# A helical minibinder against a Blastocystis SKP1 domain

The target is the SKP1 component POZ domain-containing protein of Blastocystis hominis.

Target sequence: MQPQEGVETIKIISSDNKEFVVEKKIAFMSELIKHLYDVSPETSREIVVPDVSGDILGRVILFCSHHCDNPMPEIEKPLKSNKMEENVDKWDADFIDLEDSVLYQIVTASNYLMIQSLLDLAYP

Starting binder: SDEDRDSFLEDMVALFALHIVKRVRKRGSDSVEDLERYLRRVVGENSDDPRLYEYIVETAVEYFLELQ

A model of the two together, with the target as the first chain:
Amino acid sequence: MQPQEGVETIKIISSDNKEFVVEKKIAFMSELIKHLYDVSPETSREIVVPDVSGDILGRVILFCSHHCDNPMPEIEKPLKSNKMEENVDKWDADFIDLEDSVLYQIVTASNYLMIQSLLDLAYP
Amino acid sequence: SDEDRDSFLEDMVALFALHIVKRVRKRGSDSVEDLERYLRRVVGENSDDPRLYEYIVETAVEYFLELQ
């Protein structure tokens, strides 16, 4: 997966040393990655993300990359059926077609990377 | 942007919650108690973030109650 020509990228390195070259726009969807970038040396575009394996990090990056300019459609209520493909696009259905424990790891990693507030000075 | 960041997590939780609801319904369960029990088994007693867990449960319950 290669970023678009002429777009600024950063290299993100997982806790088990897997490397990901990610467009800055996508990478900065993560508050944690943005913070690590802001405190890193000016000449470095390599960011080590602690506590997230490459397998999980790669899946989170894939989801963000897919939806960055193509937001996931809202899930209609009431639900159309108990079949995933009737409620969400096929890409999203395929993305979530994983073991429950792996999915939970993706969700917890997403929370760790995206929303909070580990870095938020207005403490909970 | 920051708005996209918040929307992304909401989307992930929505997909996960829907996935869980589908699995619980496929097993023949039709009670919120069974849904919550299933989620507890997936997450375990030592969830990393209680507020995330509550959000997942609330989202899953909403979908579960709306599923025909």
């Amino acid at each position: 997966m290669q970023p678009q020509e002429g777009v600024e990228t950063i290299k993100i390195i997982s806790s088990d040393n897997k490397e990901f070259v990610v467009e800055k726009k996508i990478a900065f969807m993560s508050e944690l990655i943005k913070h690590l970038y802001d405190v890193s040396p000016e000449t470095s575009r390599e960011i080590v993300v602690p506590d997230v394996s490459g397998d999980i990090l790669g899946r989170v990056i894939l989801f963000c990359s897919h939806h960055c300019d193509n937001p996931m459609p809202e899930i209609e209520k009431p639900l159309k059926s108990n079949k995933m493909e009737e409620n969400v696009d096929k890409w999203d259905a395929d993305f979530i077609d994983l073991e429950d424990s792996v999915l939970y790891q993706i969700v917890t990693a997403s929370n760790y990377l995206m929303i909070q507030s580990l870095l938020d000075l207005a403490y909970p | 942007s920051d708005e996209d960041r918040d929307s992304f997590l909401e989307d992930m939780v929505a997909l996960f919650a829907l996935h869980i609801v589908k699995r619980v319904r496929k097993r023949g369960s039709d009670s919120v108690e069974d849904l919550e029990r299933y989620l507890r088994r997936v997450v375990g007693e030592n969830s990393d973030d209680p507020r995330l867990y509550e959000y997942i449960v609330e989202t899953a319950v909403e979908y579960f109650l709306e599923l025909q």

Every structure and outcome here is computed, and none rests on a binding measurement.

The starting design has 68 residues and three helices. The first lays Phe8, Met12, Leu15 and Phe16 along a largely hydrophobic target surface that includes Phe63, Ile96, Leu103 and Val107. The binder's His19, Arg23 and Tyr38 gather around the target's Asp100, while its third helix reaches the target loop around Lys77 and Leu79.

All substitutions are in the binder. Each variant is built on and compared with the current lead, initially the starting design.

## Arginine 23 to leucine, aspartate 49 to asparagine, leucine 67 to glycine

The predicted verdict on this variant is inconsequential, and the starting design remains the lead. Position 23 gives up its salt bridge to the target's Asp100, loop position 49 loses its hydrogen bond to target Asn111, and Gly67 only grazes target Leu79. These polar and peripheral contacts seem dispensable, unless small gains elsewhere offset them.

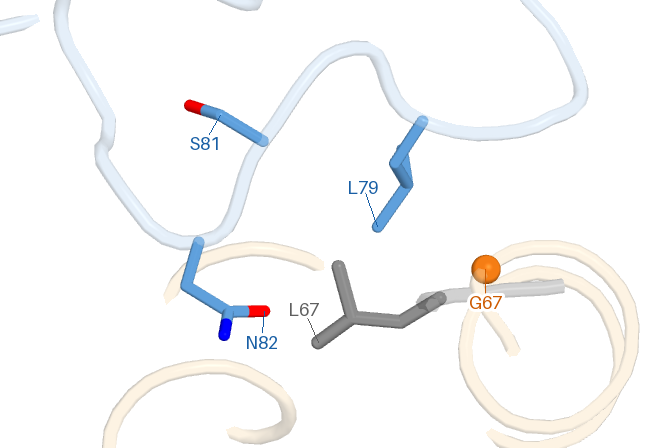
Leucine 67 to glycine near target Leu79, Ser81 and Asn82, with the old side chain gray, the new orange and target residues blue. Dashes in these pictures mark polar contacts in a single prediction; the text counts only contacts that most of the models share.

## Aspartate 11 to lysine, leucine 15 to alanine, arginine 23 to tyrosine, glutamate 62 to leucine

One would expect this variant to bind far more weakly, and no reliable placement emerges for it. In the lead, Leu15 nestles among the target's Phe63, Met72, Val88 and Ile96, a space alanine cannot fill. That is a plausible cause, although the variant also reverses the charge at position 11 and removes two salt-bridging residues.

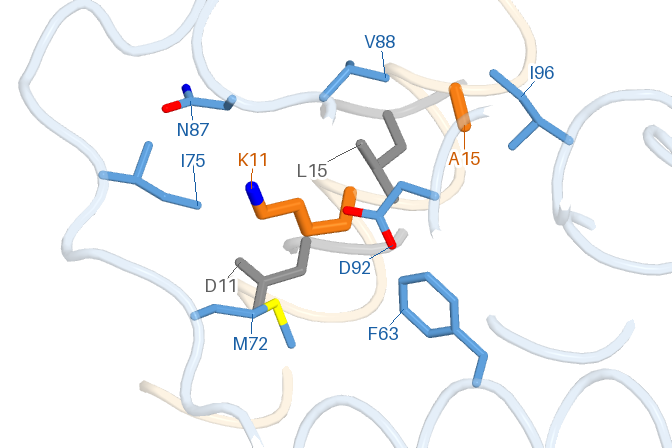
Leucine 15 to alanine and aspartate 11 to lysine, with target residues including Phe63, Met72 and Ile96.

## Methionine 12 to leucine

Taken on its own, this substitution appears to favor binding in the model, and the variant becomes the current lead. Methionine, in the first helix, touches the target's Phe63, Phe95, Ile106 and Ser110; leucine keeps only Phe63 and Ile106. The contacts therefore do not explain the gain. Leucine may cost less to hold in place than flexible methionine.

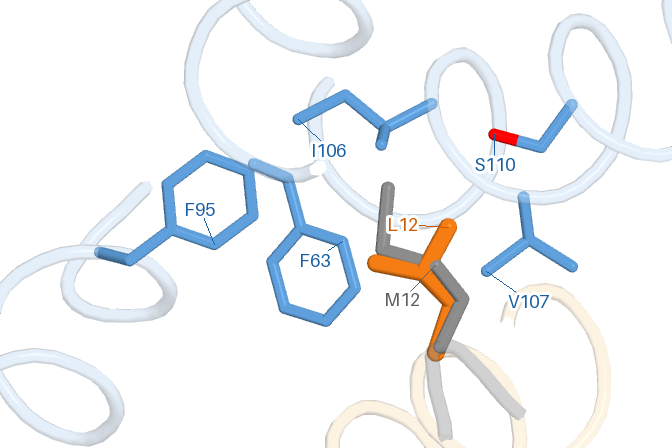
Methionine 12 to leucine among target Phe63, Phe95, Ile106 and Ser110.

## Leucine 12 to isoleucine, isoleucine 20 to tryptophan, glutamate 66 to tyrosine

With these substitutions, the modelled binder holds the target much less firmly. Ile12 loses the target's Ile106, perhaps because branching next to the backbone shortens its reach. Trp20 gains a hydrogen bond to target Asp100 and Tyr66 moves from target Lys77 to Pro78, so the blame cannot be assigned to one position.

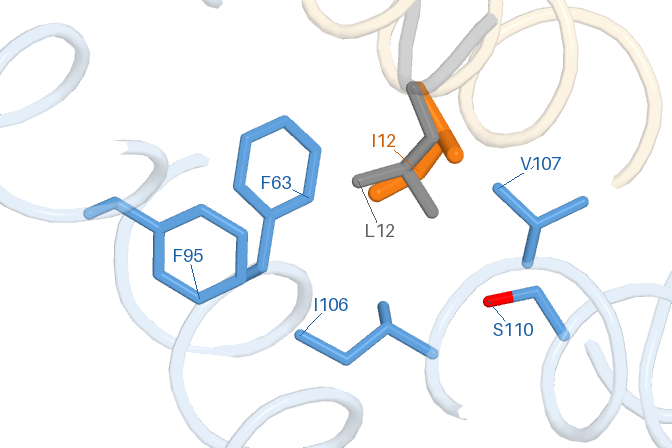
Leucine 12 to isoleucine near target Phe63 and Ile106.

## Phenylalanine 8 to glycine, leucine 18 to isoleucine, arginine 23 to histidine, valine 42 to tyrosine

This combination is predicted to be strongly detrimental. Glycine abandons the ring's packing against the target's Met29, Cys64, His67 and Met114, and may loosen the start of the first helix. His23 loses the salt bridge to target Asp100, whereas Ile18 keeps its partners and Tyr42 adds target Ser101. Position 8 is a reasonable but untested suspect.

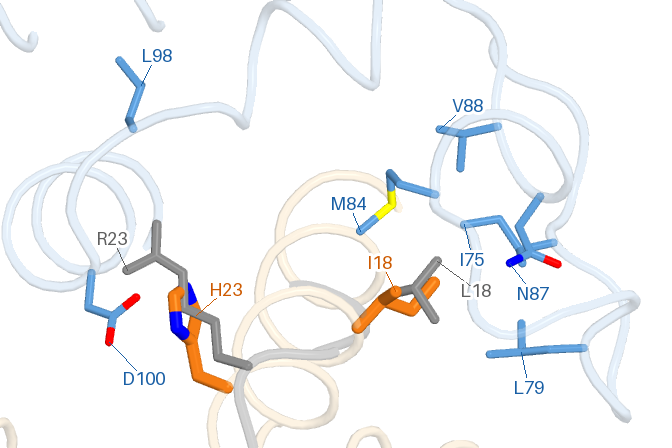
Leucine 18 to isoleucine and arginine 23 to histidine, with target residues including Leu79, Met84 and Asp100.

## Aspartate 11 to serine, leucine 12 to tryptophan, valine 43 to alanine, tyrosine 63 to asparagine

One would expect much weaker binding than from the current lead. Trp12 reaches further, adding the target's Phe95 and Val107, but its bulk may strain the fit. Ser11 withdraws from target Phe63 and Met72, Asn63 loses target Ile75, and Ala43 still meets target Tyr104. More contact at one position need not improve the whole interface.

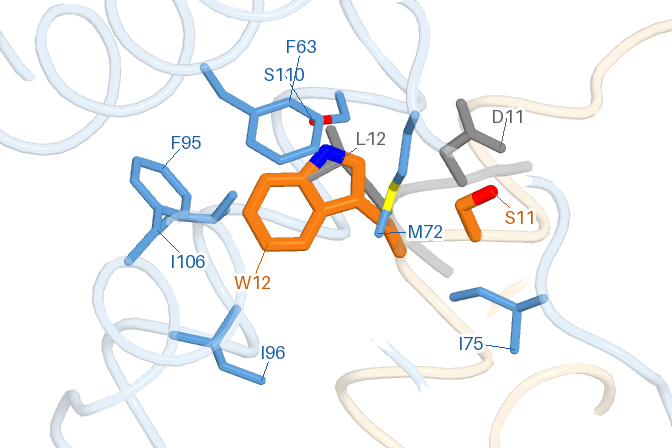
Leucine 12 to tryptophan and aspartate 11 to serine, with target residues including Phe63, Met72 and Phe95.

## Phenylalanine 16 to aspartate, histidine 19 to tryptophan, serine 47 to alanine

Taken together, these changes appear to disfavor binding strongly, and the model cannot settle on a complex. Phe16 normally covers the target's Leu103, Tyr104 and Val107, where burying a carboxylate would be costly. Tryptophan may also crowd the site where His19 hydrogen-bonds to target Asp100 and the Ile96 backbone. Ser47 had little contact to lose.

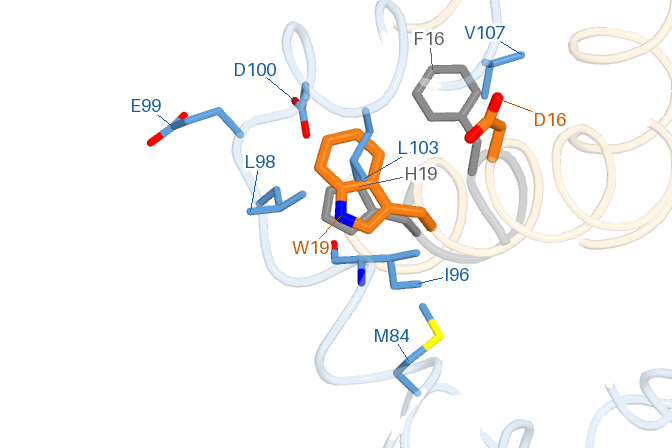
Histidine 19 to tryptophan and phenylalanine 16 to aspartate, laid onto the earlier pose near target Asp100, Leu103 and Val107.

## Leucine 9 to tryptophan, valine 43 to alanine, aspartate 49 to glutamate

With this trio, the binder's computed hold on the target is far looser. Leu9 rests on the target's Ser110 and Asn111, whereas tryptophan keeps only Asn111, suggesting an awkward fit for the large ring. The longer Glu49 loses its hydrogen bond to that same asparagine, while Ala43 retains target Tyr104.

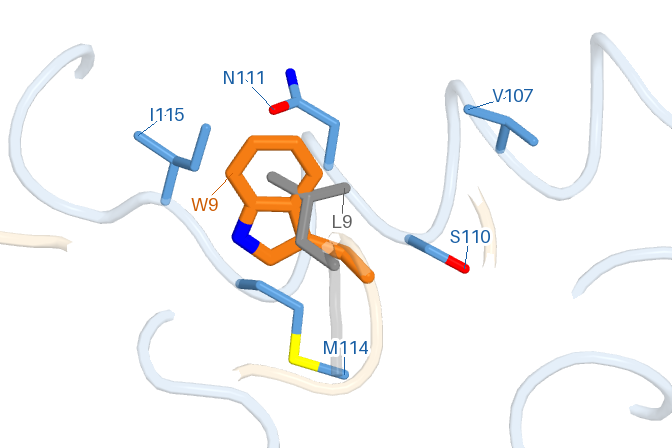
Leucine 9 to tryptophan near target Ser110, Asn111 and Met114.

## Phenylalanine 16 to tyrosine, isoleucine 20 to leucine, glutamate 62 to threonine, leucine 67 to phenylalanine

The computed verdict is strongly detrimental. Tyr16 and Phe67 keep their predecessors' partners, Leu20 loses a faint contact, and Thr62 forfeits the salt bridge to the target's Lys77. That loss may matter, as may placing a hydroxyl near target Leu103 and Val107, but the contacts only partly explain so large a drop.

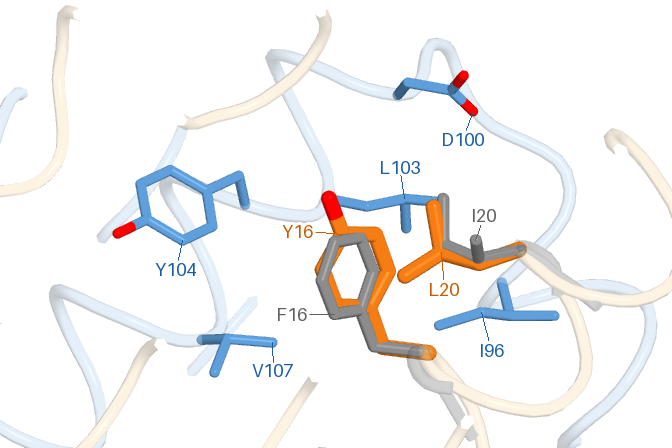
Phenylalanine 16 to tyrosine and isoleucine 20 to leucine near target Asp100, Leu103, Tyr104 and Val107.

## Valine 43 to alanine

One would expect this variant to bind about as tightly as the current lead, which stays. From the second helix, alanine meets the target's Tyr104 as valine does, so a methyl group seems sufficient. The two earlier setbacks involving Ala43 probably arise from the accompanying substitutions.

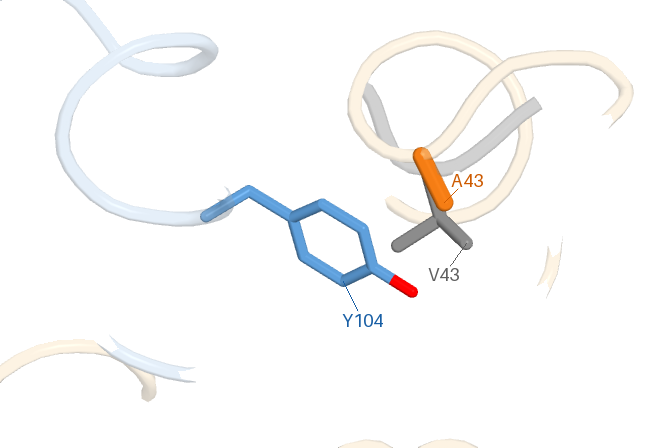
Valine 43 to alanine beside target Tyr104.

## Phenylalanine 8 to lysine, aspartate 11 to threonine, leucine 52 to methionine

Taken together, these substitutions are predicted to disfavor binding strongly. Lys8 finds no lasting partner, consistent with a charge being unwelcome on the nonpolar patch around the target's Met29 and Cys64. Thr11 keeps target Met72 but loses Phe63. Met52, in the third helix, adds target Tyr104 without rescuing the variant.

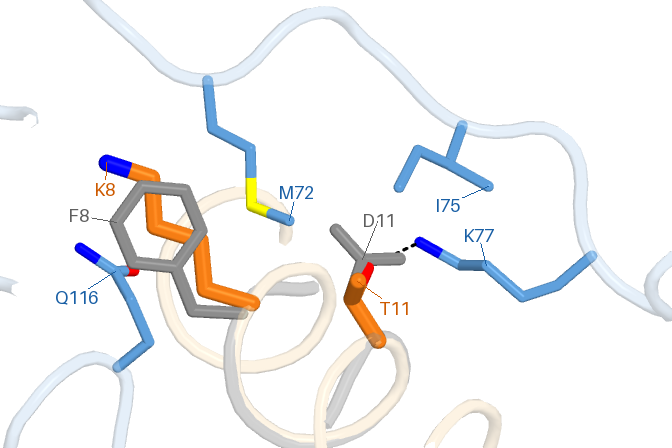
Phenylalanine 8 to lysine and aspartate 11 to threonine, with the old binder laid onto the new pose near target Met72, Ile75, Lys77 and Gln116.

## Aspartate 11 to glutamate, leucine 15 to phenylalanine, leucine 18 to arginine

With these changes, the modelled binder holds the target far less firmly and has no dependable pose. Phenylalanine may overfill the site of Leu15, while arginine brings charge to where Leu18 meets the target's Ile75, Leu79 and Met84. Either could disrupt docking, and the lengthened side chain at position 11 cannot be excluded.

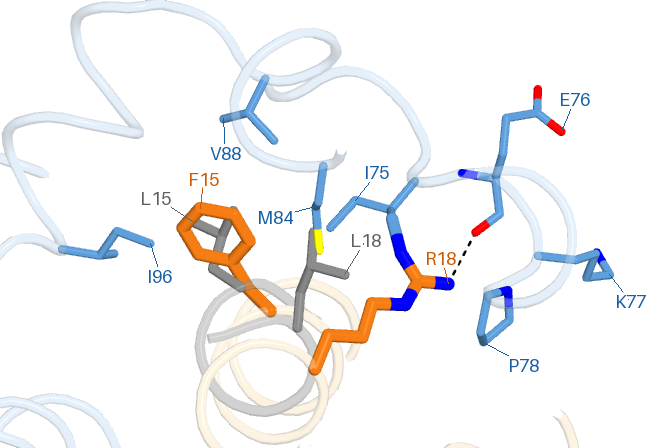
Leucine 15 to phenylalanine and leucine 18 to arginine, with target residues including Ile75, Met84, Val88 and Ile96.

## Aspartate 4 to serine

This substitution is predicted to be inconsequential and is not adopted. Neither side chain makes lasting target contact from the N-terminal loop. An unfavorable approach between the binder's Asp2 and the target's Glu31 disappears, without evident benefit.

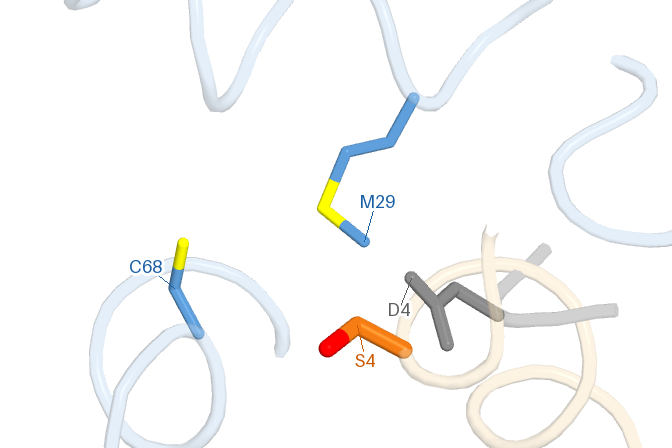
Aspartate 4 to serine, with target Met29 and Cys68.

## Aspartate 4 to serine, phenylalanine 8 to proline, histidine 19 to lysine

One would expect this variant to bind more tightly, and it becomes the current lead. Pro8 keeps the target's Met29 and Cys64 and trades His67 and Met114 for Phe63 and Ile115. Unlike glycine or lysine, proline offers a compact nonpolar ring, and it is readily accommodated at a helix start.

Lys19 turns histidine's hydrogen bond with target Asp100 into a salt bridge, bonds to the target's Leu98 backbone and lays its chain along Met84 and Ile96. Since Ser4 is neutral alone, positions 8 and 19 are the likelier contributors, but their effects cannot be separated.

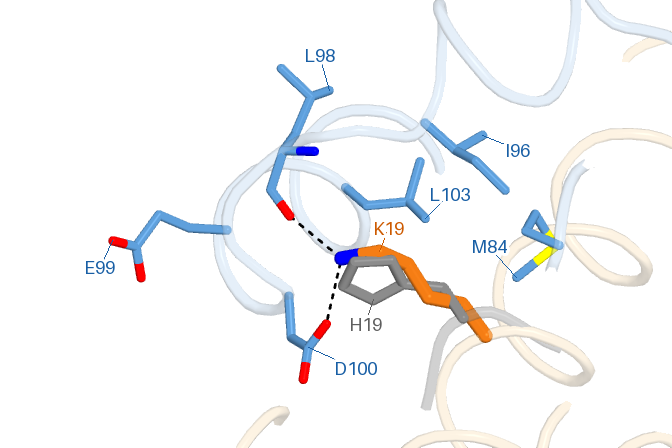
Histidine 19 to lysine near target Met84, Ile96, Leu98 and Asp100.

## Arginine 5 to leucine, leucine 12 to lysine, arginine 23 to leucine

Taken together, these changes appear in the model to disfavor binding strongly, and the binder adopts a different pose. Lys12 leaves the target's Phe63 and Ile106 for Asp38, Leu23 leaves target Asp100 for Met114, and Leu5 loses contact. Because Leu23 was tolerated earlier, a charge at hydrophobic position 12 is the more plausible cause.

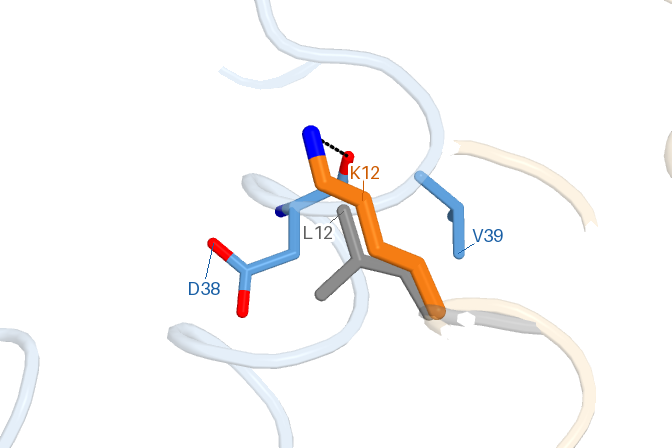
Leucine 12 to lysine near target Asp38 and Val39, with the old binder laid onto the new pose.

## Tyrosine 55 to tryptophan

With tryptophan here, the modelled binder holds the target about as firmly, and the lead is unchanged. Neither ring engages the target from this third-helix position, which probably explains the indifference.

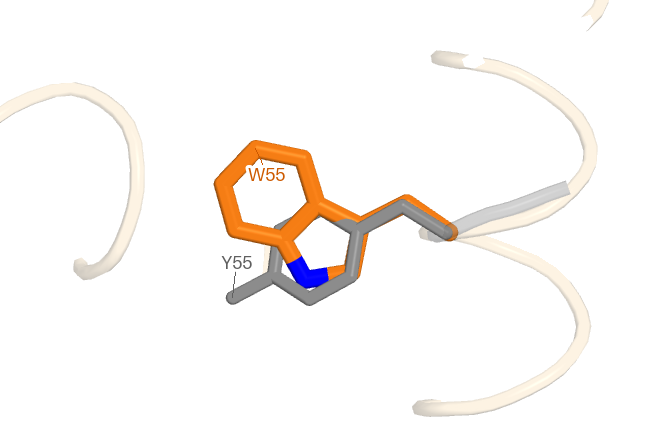
Tyrosine 55 to tryptophan, with no target residue close enough to be drawn.

## Aspartate 6 to serine, valine 43 to alanine, aspartate 48 to alanine, tyrosine 55 to tryptophan

The predicted verdict is beneficial, and all four substitutions enter the current lead. Ser6 brushes the target's Ser117, Ala43 keeps target Tyr104, and positions 48 and 55 remain out of contact. The binder's Arg5 and Lys19 gain hydrogen bonds to the backbone of target Cys68 and Ile96, respectively. Ala43 and Trp55 were each neutral alone, so removing two loop carboxylates may help against this acidic target, although no variant isolates that effect.

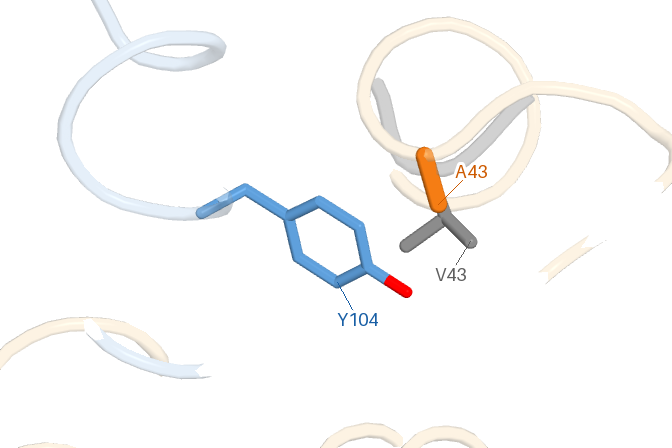
Valine 43 to alanine against target Tyr104.

## Leucine 9 to tryptophan, lysine 22 to glutamate, alanine 43 to glutamine, isoleucine 56 to valine

One would expect this variant to bind far more weakly, so the lead stands. Trp9 adds the target's Val107 and Ile115, yet again belongs to a poorer design, perhaps through crowding. Glu22 exchanges target Asn82 for a hydrogen bond to the Met84 backbone, Gln43 keeps target Tyr104, and the shorter Val56 loses it. These mixed changes identify no single cause.

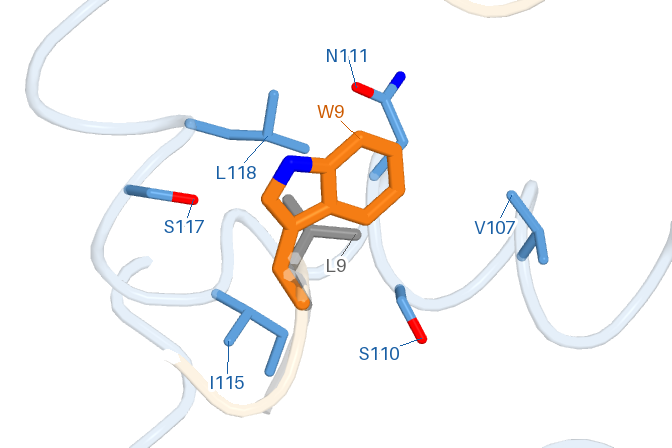
Leucine 9 to tryptophan near target Val107, Ser110, Asn111 and Ile115.

## What this target asks of a binder

The best design carries Ser4, Ser6, Pro8, Leu12, Lys19, Ala43, Ala48 and Trp55. Its interface is confidently modelled, and it is predicted to bind far better than the start.

Final binder: SDESRSSPLEDLVALFALKIVKRVRKRGSDSVEDLERYLRRVAGENSADPRLYEWIVETAVEYFLELQ

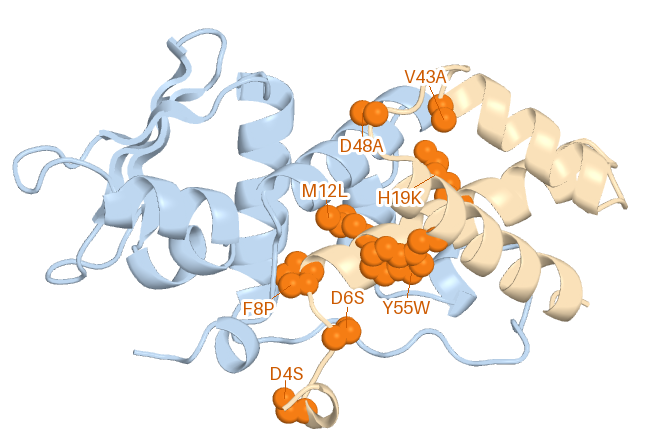
The final complex, with the target pale blue, the binder pale orange and side chains that differ from the start as orange spheres.

The predictions favor a first helix with a well-fitted nonpolar face. It presents proline at 8 to the target's Met29 and Cys64, leucine at 12 to Phe63 and Ile106, leucine at 15 to Met72, Val88 and Ile96, and phenylalanine at 16 to Leu103, Tyr104 and Val107. Leucines at binder positions 9 and 18 flank this strip. At its end, the favored design meets the target's Asp100 with Lys19 and Arg23, though the arginine seems less essential.

The binder's other helices lend support: alanine suffices at 43, Leu52 and Ile56 cover the target's Val107 and Tyr104, and Glu62 pairs with target Lys77. Fewer acidic residues in the binder's loops may also help.

The predictions discourage new charges at binder positions 8, 12, 16 and 18, tryptophan at 9 or 12, and shrinking or enlarging Leu15. Those warnings come from combined substitutions, but they suggest that matching size and polarity matters more here than simply adding contact.